User: The target is a YokE-like PH domain-containing protein from Pseudomonadota: MSSGLKLEQIKAYFEQHQLPAFDSSSIIYGMINAKAWQYALFSGLATLGIKHLLIYFNAEKIILIGLSLTANLTQSITVIPMTKVSDLSFKKGIFRGEITFTFEQKKYQIKVPNFIVAAKWHKGNLKNILERYIIRYS

The starting design is a 73-residue minibinder: GLSLKEQIKKTDKEDDEKSEEFMITLLLYAYLKQNGKLTKKIARRLERRLQKLSREVAENEKKLARLEIAYAQ

This is the structural model for those sequences.
């Protein structure tokens, strides 16, 4: 099983699934409470509840990769064209922030921890993503 | 009783608290595994807690869907 918290395994995952060339500074971890409307997004998730994922950004796409309960990589991949994303923003918090955007009339609210001890790349990558793709206008 | 709007707000808050606990629990699990300190006993305990929190949020999300339908009427 491949860990979704180790960059070398995430890179291999990108190569295996023919995703864009992996930029290791553009990947973060997030968590979302699966709603009924999100059921199709996660390929018929067995239950509603807490879902967590990797979020990858480049200039053209947002790529969501589903993680198992123990943060292993799964076959759940959702590719969202940036041209169809609206209201992309970030809300700061004490222990975690929240990335919000709208795609196909559905609002995504993804909770993002400020740091992850087991995945030290996350904090710096979050800063890079915010600066490159999530212009704070508020 | 609470109004429908108040019930929705309370249930959303419970889900936020459970989601935070899930995140903390998962990050501990990953830390212990990365450092070779995740024993079989500890892994079972943490995995059970992750599963419990996910189920509780799932039940609350079903409740929210019902409450939101009722409130819209």
């Amino acid at each position: 099983m491949s860990s979704g918290l180790k960059l070398e395994q995430i890179k291999a995952y990108f190569e295996q699934h023919q995703l864009p060339a992996f930029d290791s500074s553009s990947i973060i971890y997030g968590m979302i409470n699966a709603k009924a409307w999100q059921y199709a997004l996660f390929s018929g998730l067995a239950t509603l509840g807490i879902k967590h994922l990797l979020i990858y950004f480049n200039a053209e796409k947002i790529i969501l990769i589903g993680l198992s309960l123990t943060a292993n990589l799964t076959q759940s991949i959702t590719v969202i064209p940036m041209t169809k994303v609206s209201d992309l923003s970030f809300k700061k918090g004490i222990f975690r922030g929240e990335i919000t955007f709208t795609f196909e009339q559905k609002k995504y609210q993804i909770k993002v921890p400020n740091f992850i001890v087991a995945a030290k790349w996350h904090k710096g990558n979050l800063k890079n993503i915010l600066e490159r793709y999530i212009i704070r206008y508020s | 009783g609470l109004s429908l709007k108040e019930q929705i707000k309370k249930t959303d808050k419970e889900d936020d608290e459970k989601s935070e606990e899930f995140m903390i629990t998962l990050l501990l699990y990953a830390y212990l595994k990365q450092n070779g300190k995740l024993t079989k006993k500890i892994a079972r305990r943490l995995e059970r807690r992750l599963q419990k929190l996910s189920r509780e949020v799932a039940e609350n999300e079903k409740k929210l869907a019902r409450l939101e339908i009722a409130y819209a009427q």

Where do they meet?

Expert: The binder's first helix lies across target strand residues including Y29, M31, H52, R96 and K111. Its second helix reaches target loops around K35, L48 and L69. All structures and outcomes here are computed predictions, untested by experiment.

User: Is predicted binding tighter or looser after S19P+E20R+Q34L?

Expert: Looser than the start, with no reliable bound arrangement. In the first helix, S19 originally hydrogen-bonds to target N33, while E20 and Q34 only graze the target. Proline may distort the helix and arginine may repel target R96, but their effects aren't separated.

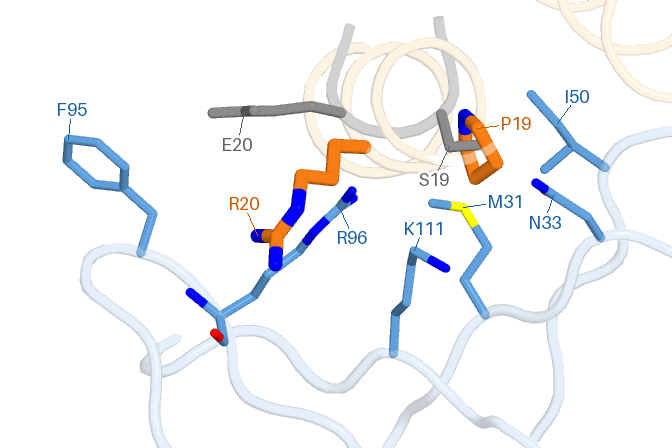
S19P and E20R are overlaid on the earlier pose near target N33, R96 and K111, with old side chains gray, new ones orange and target residues blue. Here and below, any dashes link polar atoms that lie close in one sampled model; some don't hold up in repeat predictions, and the text doesn't count them.

User: How does K18I+L50F+V57L compare with the start?

Expert: It probably underperforms. In the starting design, second-helix V57 rests against target N33, G49 and I50, while K18 and L50 make little contact. Leucine might crowd position 57, but the variant's placement is too uncertain to tell.

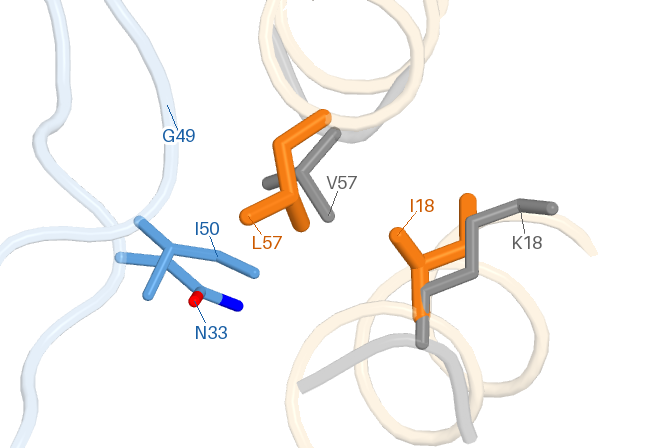
V57L and K18I are overlaid on the earlier pose beside target N33, G49 and I50.

User: Claim: Q34L alone binds better than the start. Agree or disagree?

Expert: Disagree; it is predicted to bind worse. Q34, late in the first helix, brushes target K6, V117 and A118. Leucine yields no dependable pose, perhaps because this edge prefers a side chain that can hydrogen-bond.

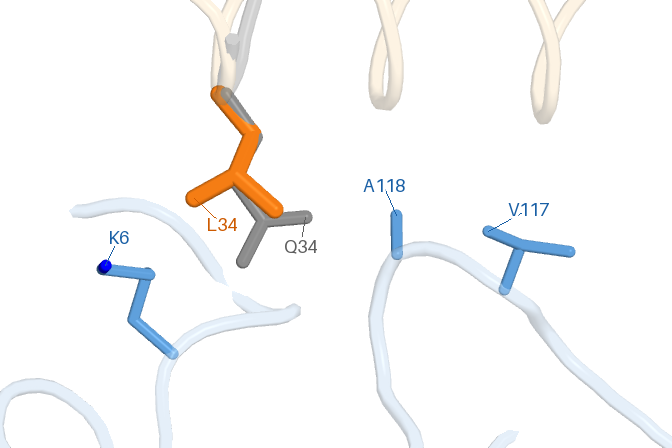
Q34L is shown with target K6, V117 and A118.

User: True or false: E20D makes this a weaker binder.

Expert: False; predicted binding is far stronger, making this the best design so far. E20 only skims target F95 and R96, whereas D20 forms salt bridges with target R96 and K111. Binder D16 also gains a salt bridge to R96, though binder S19 and V57 lose contact with target N33. The shorter acid seems to position its charge better in this design.

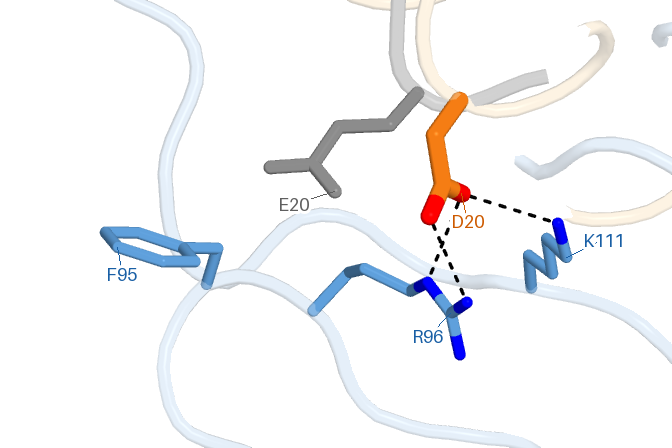
E20D is shown with target F95, R96 and K111.

User: True or false: adding M23Y+Q34M+K62D makes the E20D design bind less tightly.

Expert: True, far less tightly in the prediction, with no trustworthy pose. Beforehand, M23 nestles against target M31, K111 and P113, Q34 hydrogen-bonds to the backbone of target A118, and second-helix K62 touches target L48. A rigid tyrosine may fit poorly where methionine can flex, but any of these replacements could be responsible.

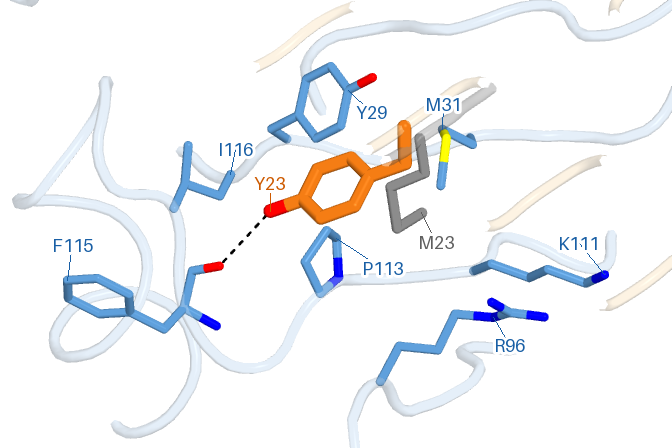
M23Y is shown among target Y29, M31, R96, K111 and P113.

User: Does Q34W improve or worsen binding?

Expert: It worsens predicted binding relative to the E20D design. Tryptophan still touches target A118 but gives up glutamine's hydrogen bond to that backbone, and binder E61 loses its bond to the backbone of target G49. As with leucine, hydrophobic contact seems a poor substitute for the amide.

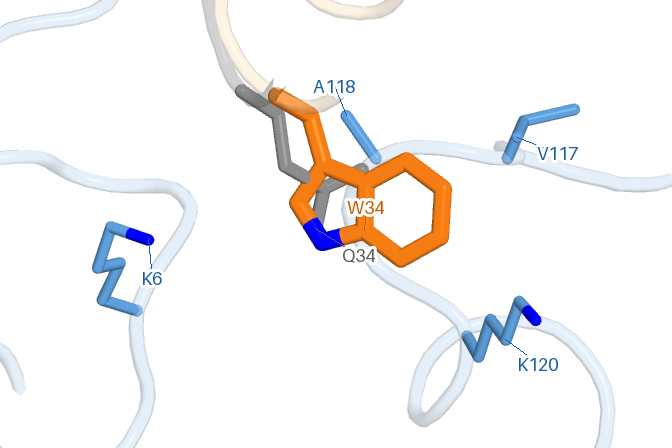
Q34W is shown with target K6, V117, A118 and K120.

User: Tighter or looser after D12A+L50F+V57L?

Expert: Far looser than the E20D design, as modelled. A12 loses a faint contact with target K35. In the second helix, F50 gains contact with target L69 and T70, while L57 keeps target I50 but leaves G49. Hydrogen bonds from binder Q34 and E61 to the target backbone disappear, suggesting that the added bulk shifts the binder, though no replacement is isolated.

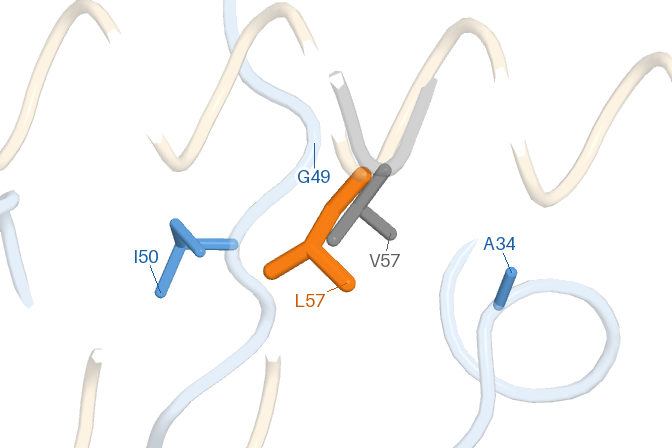
V57L is shown with target A34, G49 and I50.

User: Evaluate L26F against the best design so far.

Expert: It probably outperforms that design, so L26F is carried forward with E20D. This first-helix position keeps target Y29, H52 and A71 and loses T70, while binder S54 and E61 each give up a contact. The ring may suit its aromatic neighbours, but the contacts alone don't explain the gain.

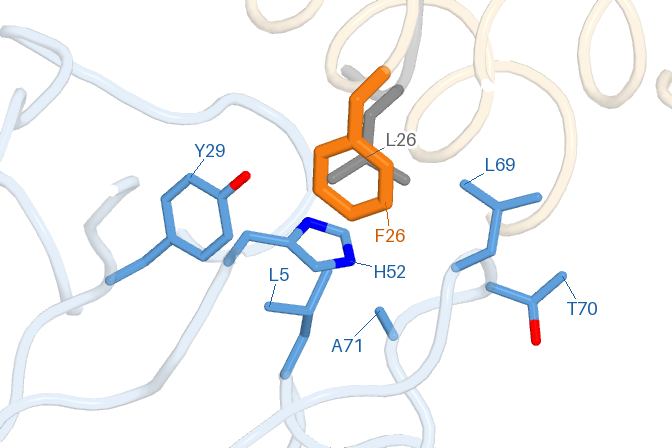
L26F is shown among target Y29, H52, T70 and A71.

User: Claim: adding D15I makes a better binder. Agree or disagree?

Expert: Disagree; predicted binding is about equal, and the replacement is set aside. First-helix D15 hardly reaches target N33, whereas isoleucine lies against target A34. Binder F26 and S54 gain packing too, possibly offset by binder S19 losing a hydrogen bond to target K111.

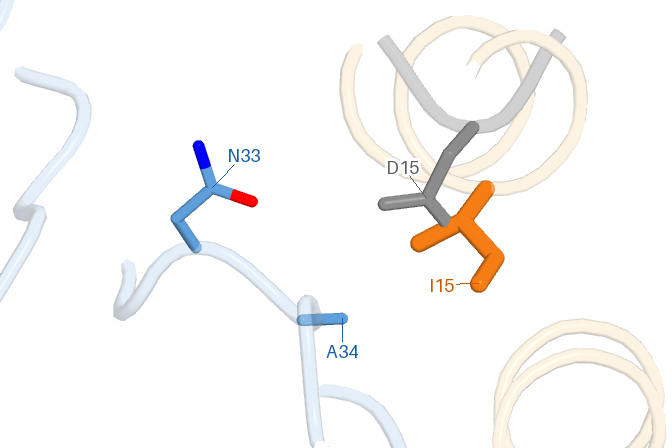
D15I is shown with target N33 and A34.

User: True or false: A58H weakens binding.

Expert: False; computed binding barely shifts, so A58 stays. Both side chains reach from the second helix to target L48, and histidine adds a hydrogen bond to its backbone. That bond may only repay the cost of displacing water.

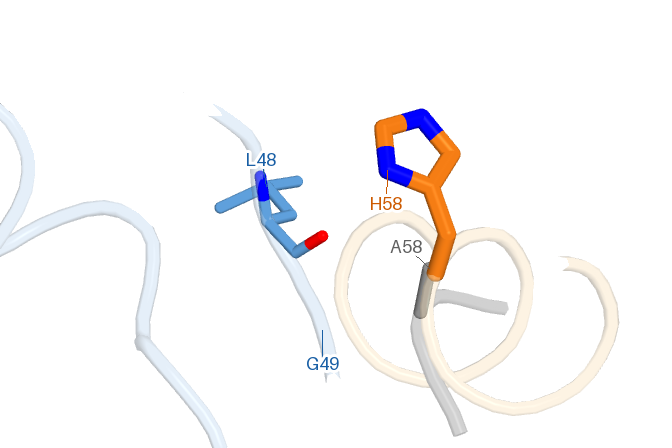
A58H is shown with target L48 and G49.

User: True or false: the binder's Y29F variant holds the target less tightly than the best design so far.

Expert: False; expected binding is roughly equal, and tyrosine stays. Either ring rests on target T70 from the first helix, so the hydroxyl appears dispensable. Binder F26 also picks up T70, without evident benefit.

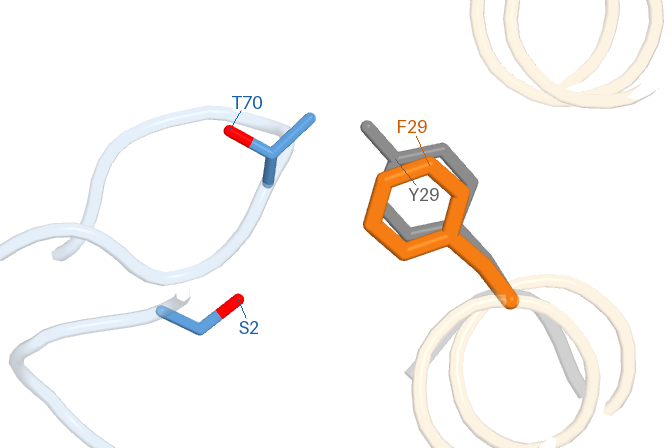
Binder Y29F is shown with target S2 and T70.

User: Can you tell me whether D15I+F22G+E47I improves or worsens binding?

Expert: It improves predicted binding, and all three are carried forward. I15 only grazes target N33. G22 surrenders phenylalanine's packing against target M31, I50 and L69, while second-helix I47 adds target L69 to its T70 contact. Binder S19 gains target M31 and N33, and binder M23 gains target Y29, although some contacts go, including binder D16's salt bridge to target R96.

Removing the ring may let the first helix settle differently, and isoleucine may suit the hydrophobic L69. D15I alone is neutral, but neither of the others can be credited individually.

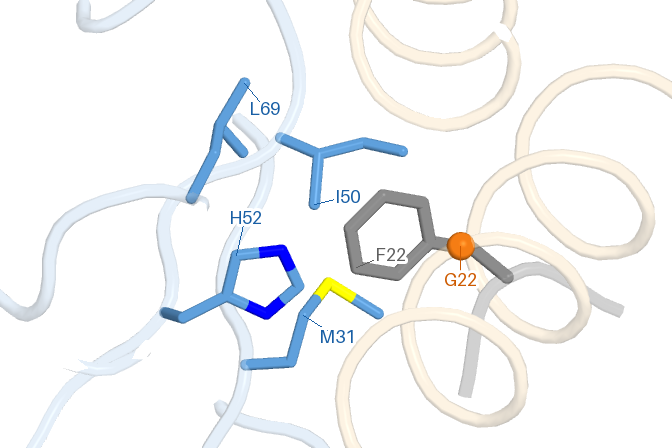
F22G is shown with target M31, I50, H52 and L69.

User: Is binding tighter or looser after L50M+E61G?

Expert: Tighter in the prediction, so both second-helix replacements join the best design so far. M50 touches target L69, as leucine does. G61 loses hydrogen bonds to the backbone of target A34 and G49, and binder D20 loses its salt bridge to target K111. Meanwhile, binder I15 settles against target N33 and K35. Trimming position 61 may make room for that, but methionine's share is unknown.

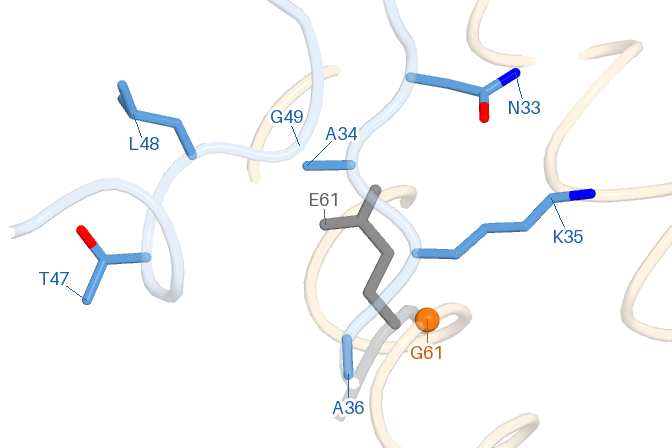
E61G is shown near target A34, K35, A36, L48 and G49.

User: How does D20E measure up against that design?

Expert: It probably matches it, so D20 stays. Glutamate keeps the salt bridge to target R96 and also lies against that residue. Aspartate's earlier advantage therefore seems to depend on the surrounding interface, since here either acid reaches the arginine.

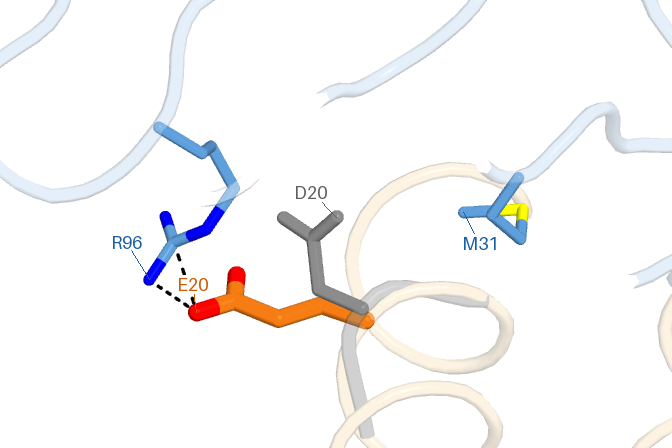
D20E is shown with target M31 and R96.

User: Claim: L64W beats the best design so far. Agree or disagree?

Expert: Disagree; they are modelled as about equal, and leucine stays. Both residues lean on target K35 from late in the second helix, and the larger ring finds no new partner.

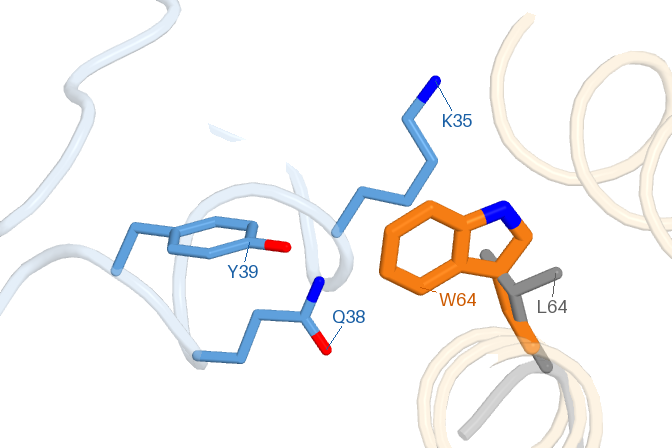
L64W is shown with target K35, Q38 and Y39.

User: True or false: G22R+E68K gives a weaker binder.

Expert: True, it is predicted to be weaker. Where G22 scarcely meets target I50 and H52, arginine presses against target K51, bringing positive charges together. Binder I15 and S19 also lose contacts with target N33. Position 68 has no lasting target contact either way, so repulsion or crowding at 22 is the likelier cause, though it isn't isolated.

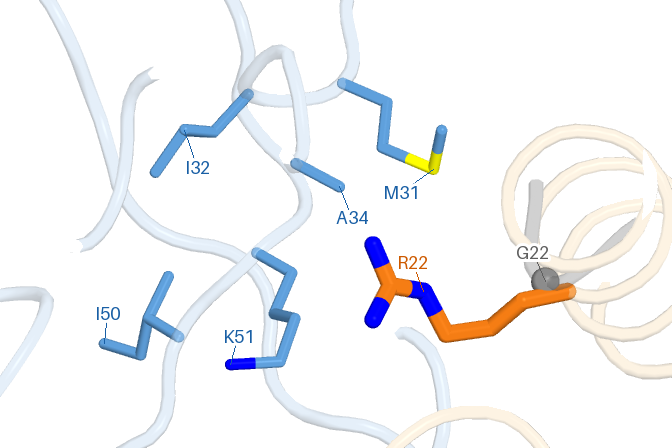
G22R is shown with target M31, I50 and K51.

User: True or false: I15M+L27K+L64I binds less tightly than the best design so far.

Expert: True, it is expected to bind less tightly. First-helix L27 lies against target Y29 and I116, and lysine trades that for a hydrogen bond to the backbone of target F115. M15 keeps target K35 but loses N33, and I64 lets go of K35. Lost packing plausibly outweighs new polar contacts from binder D16 and S19, but no single replacement can be blamed.

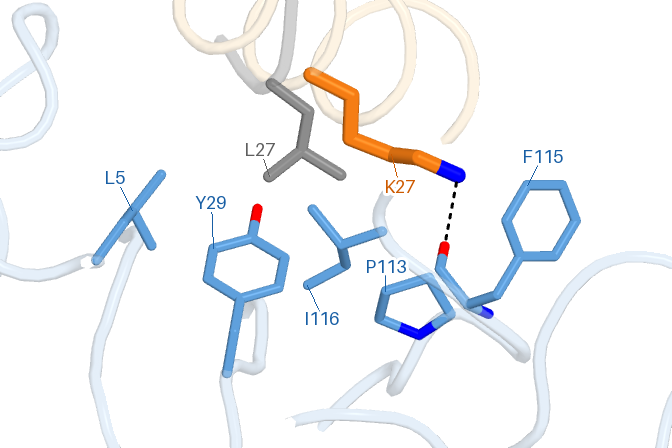
L27K is shown with target Y29, P113, F115 and I116.

User: Which design is best overall?

Expert: The one with D15I+E20D+F22G+L26F+E47I+L50M+E61G, which has a confidently modelled interface and is predicted to bind far better than the start: GLSLKEQIKKTDKEIDEKSDEGMITFLLYAYLKQNGKLTKKIARRLIRRMQKLSREVAENGKKLARLEIAYAQ

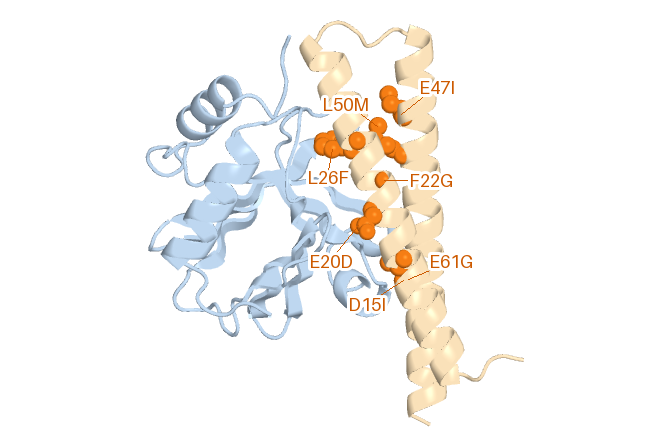
The whole final complex shows the target in pale blue and the binder in pale orange, with side chains that differ from the start as orange spheres.

User: What does this target want from a binder?

Expert: The predictions favor a hydrophobic face on the first helix: M23 against target M31 and P113, an aromatic ring at 26 beside target Y29 and H52, and L27 against target I116. Next to it, binder acids at 12, 16 and 20 pair with target K35, K111 and R96, respectively. Aspartate at 20 matches or far exceeds glutamate, depending on context. Polar binder residues add hydrogen bonds, S19 to target N33 and Q34 to the backbone of target A118.

On the second helix, the favored design places M50 against target L69 and a compact V57 against target G49 and I50. Glycine at 22 and 61, isoleucine at 15 and 47, and methionine at 50 are supported only in combination.

The predictions argue against leucine or tryptophan at 34. Less certainly, because they come with other replacements, they disfavor proline at 19, positive charge at 20, 22 or 27, and extra bulk at 23 or 57. Larger side chains at 58 and 64 bring no predicted gain.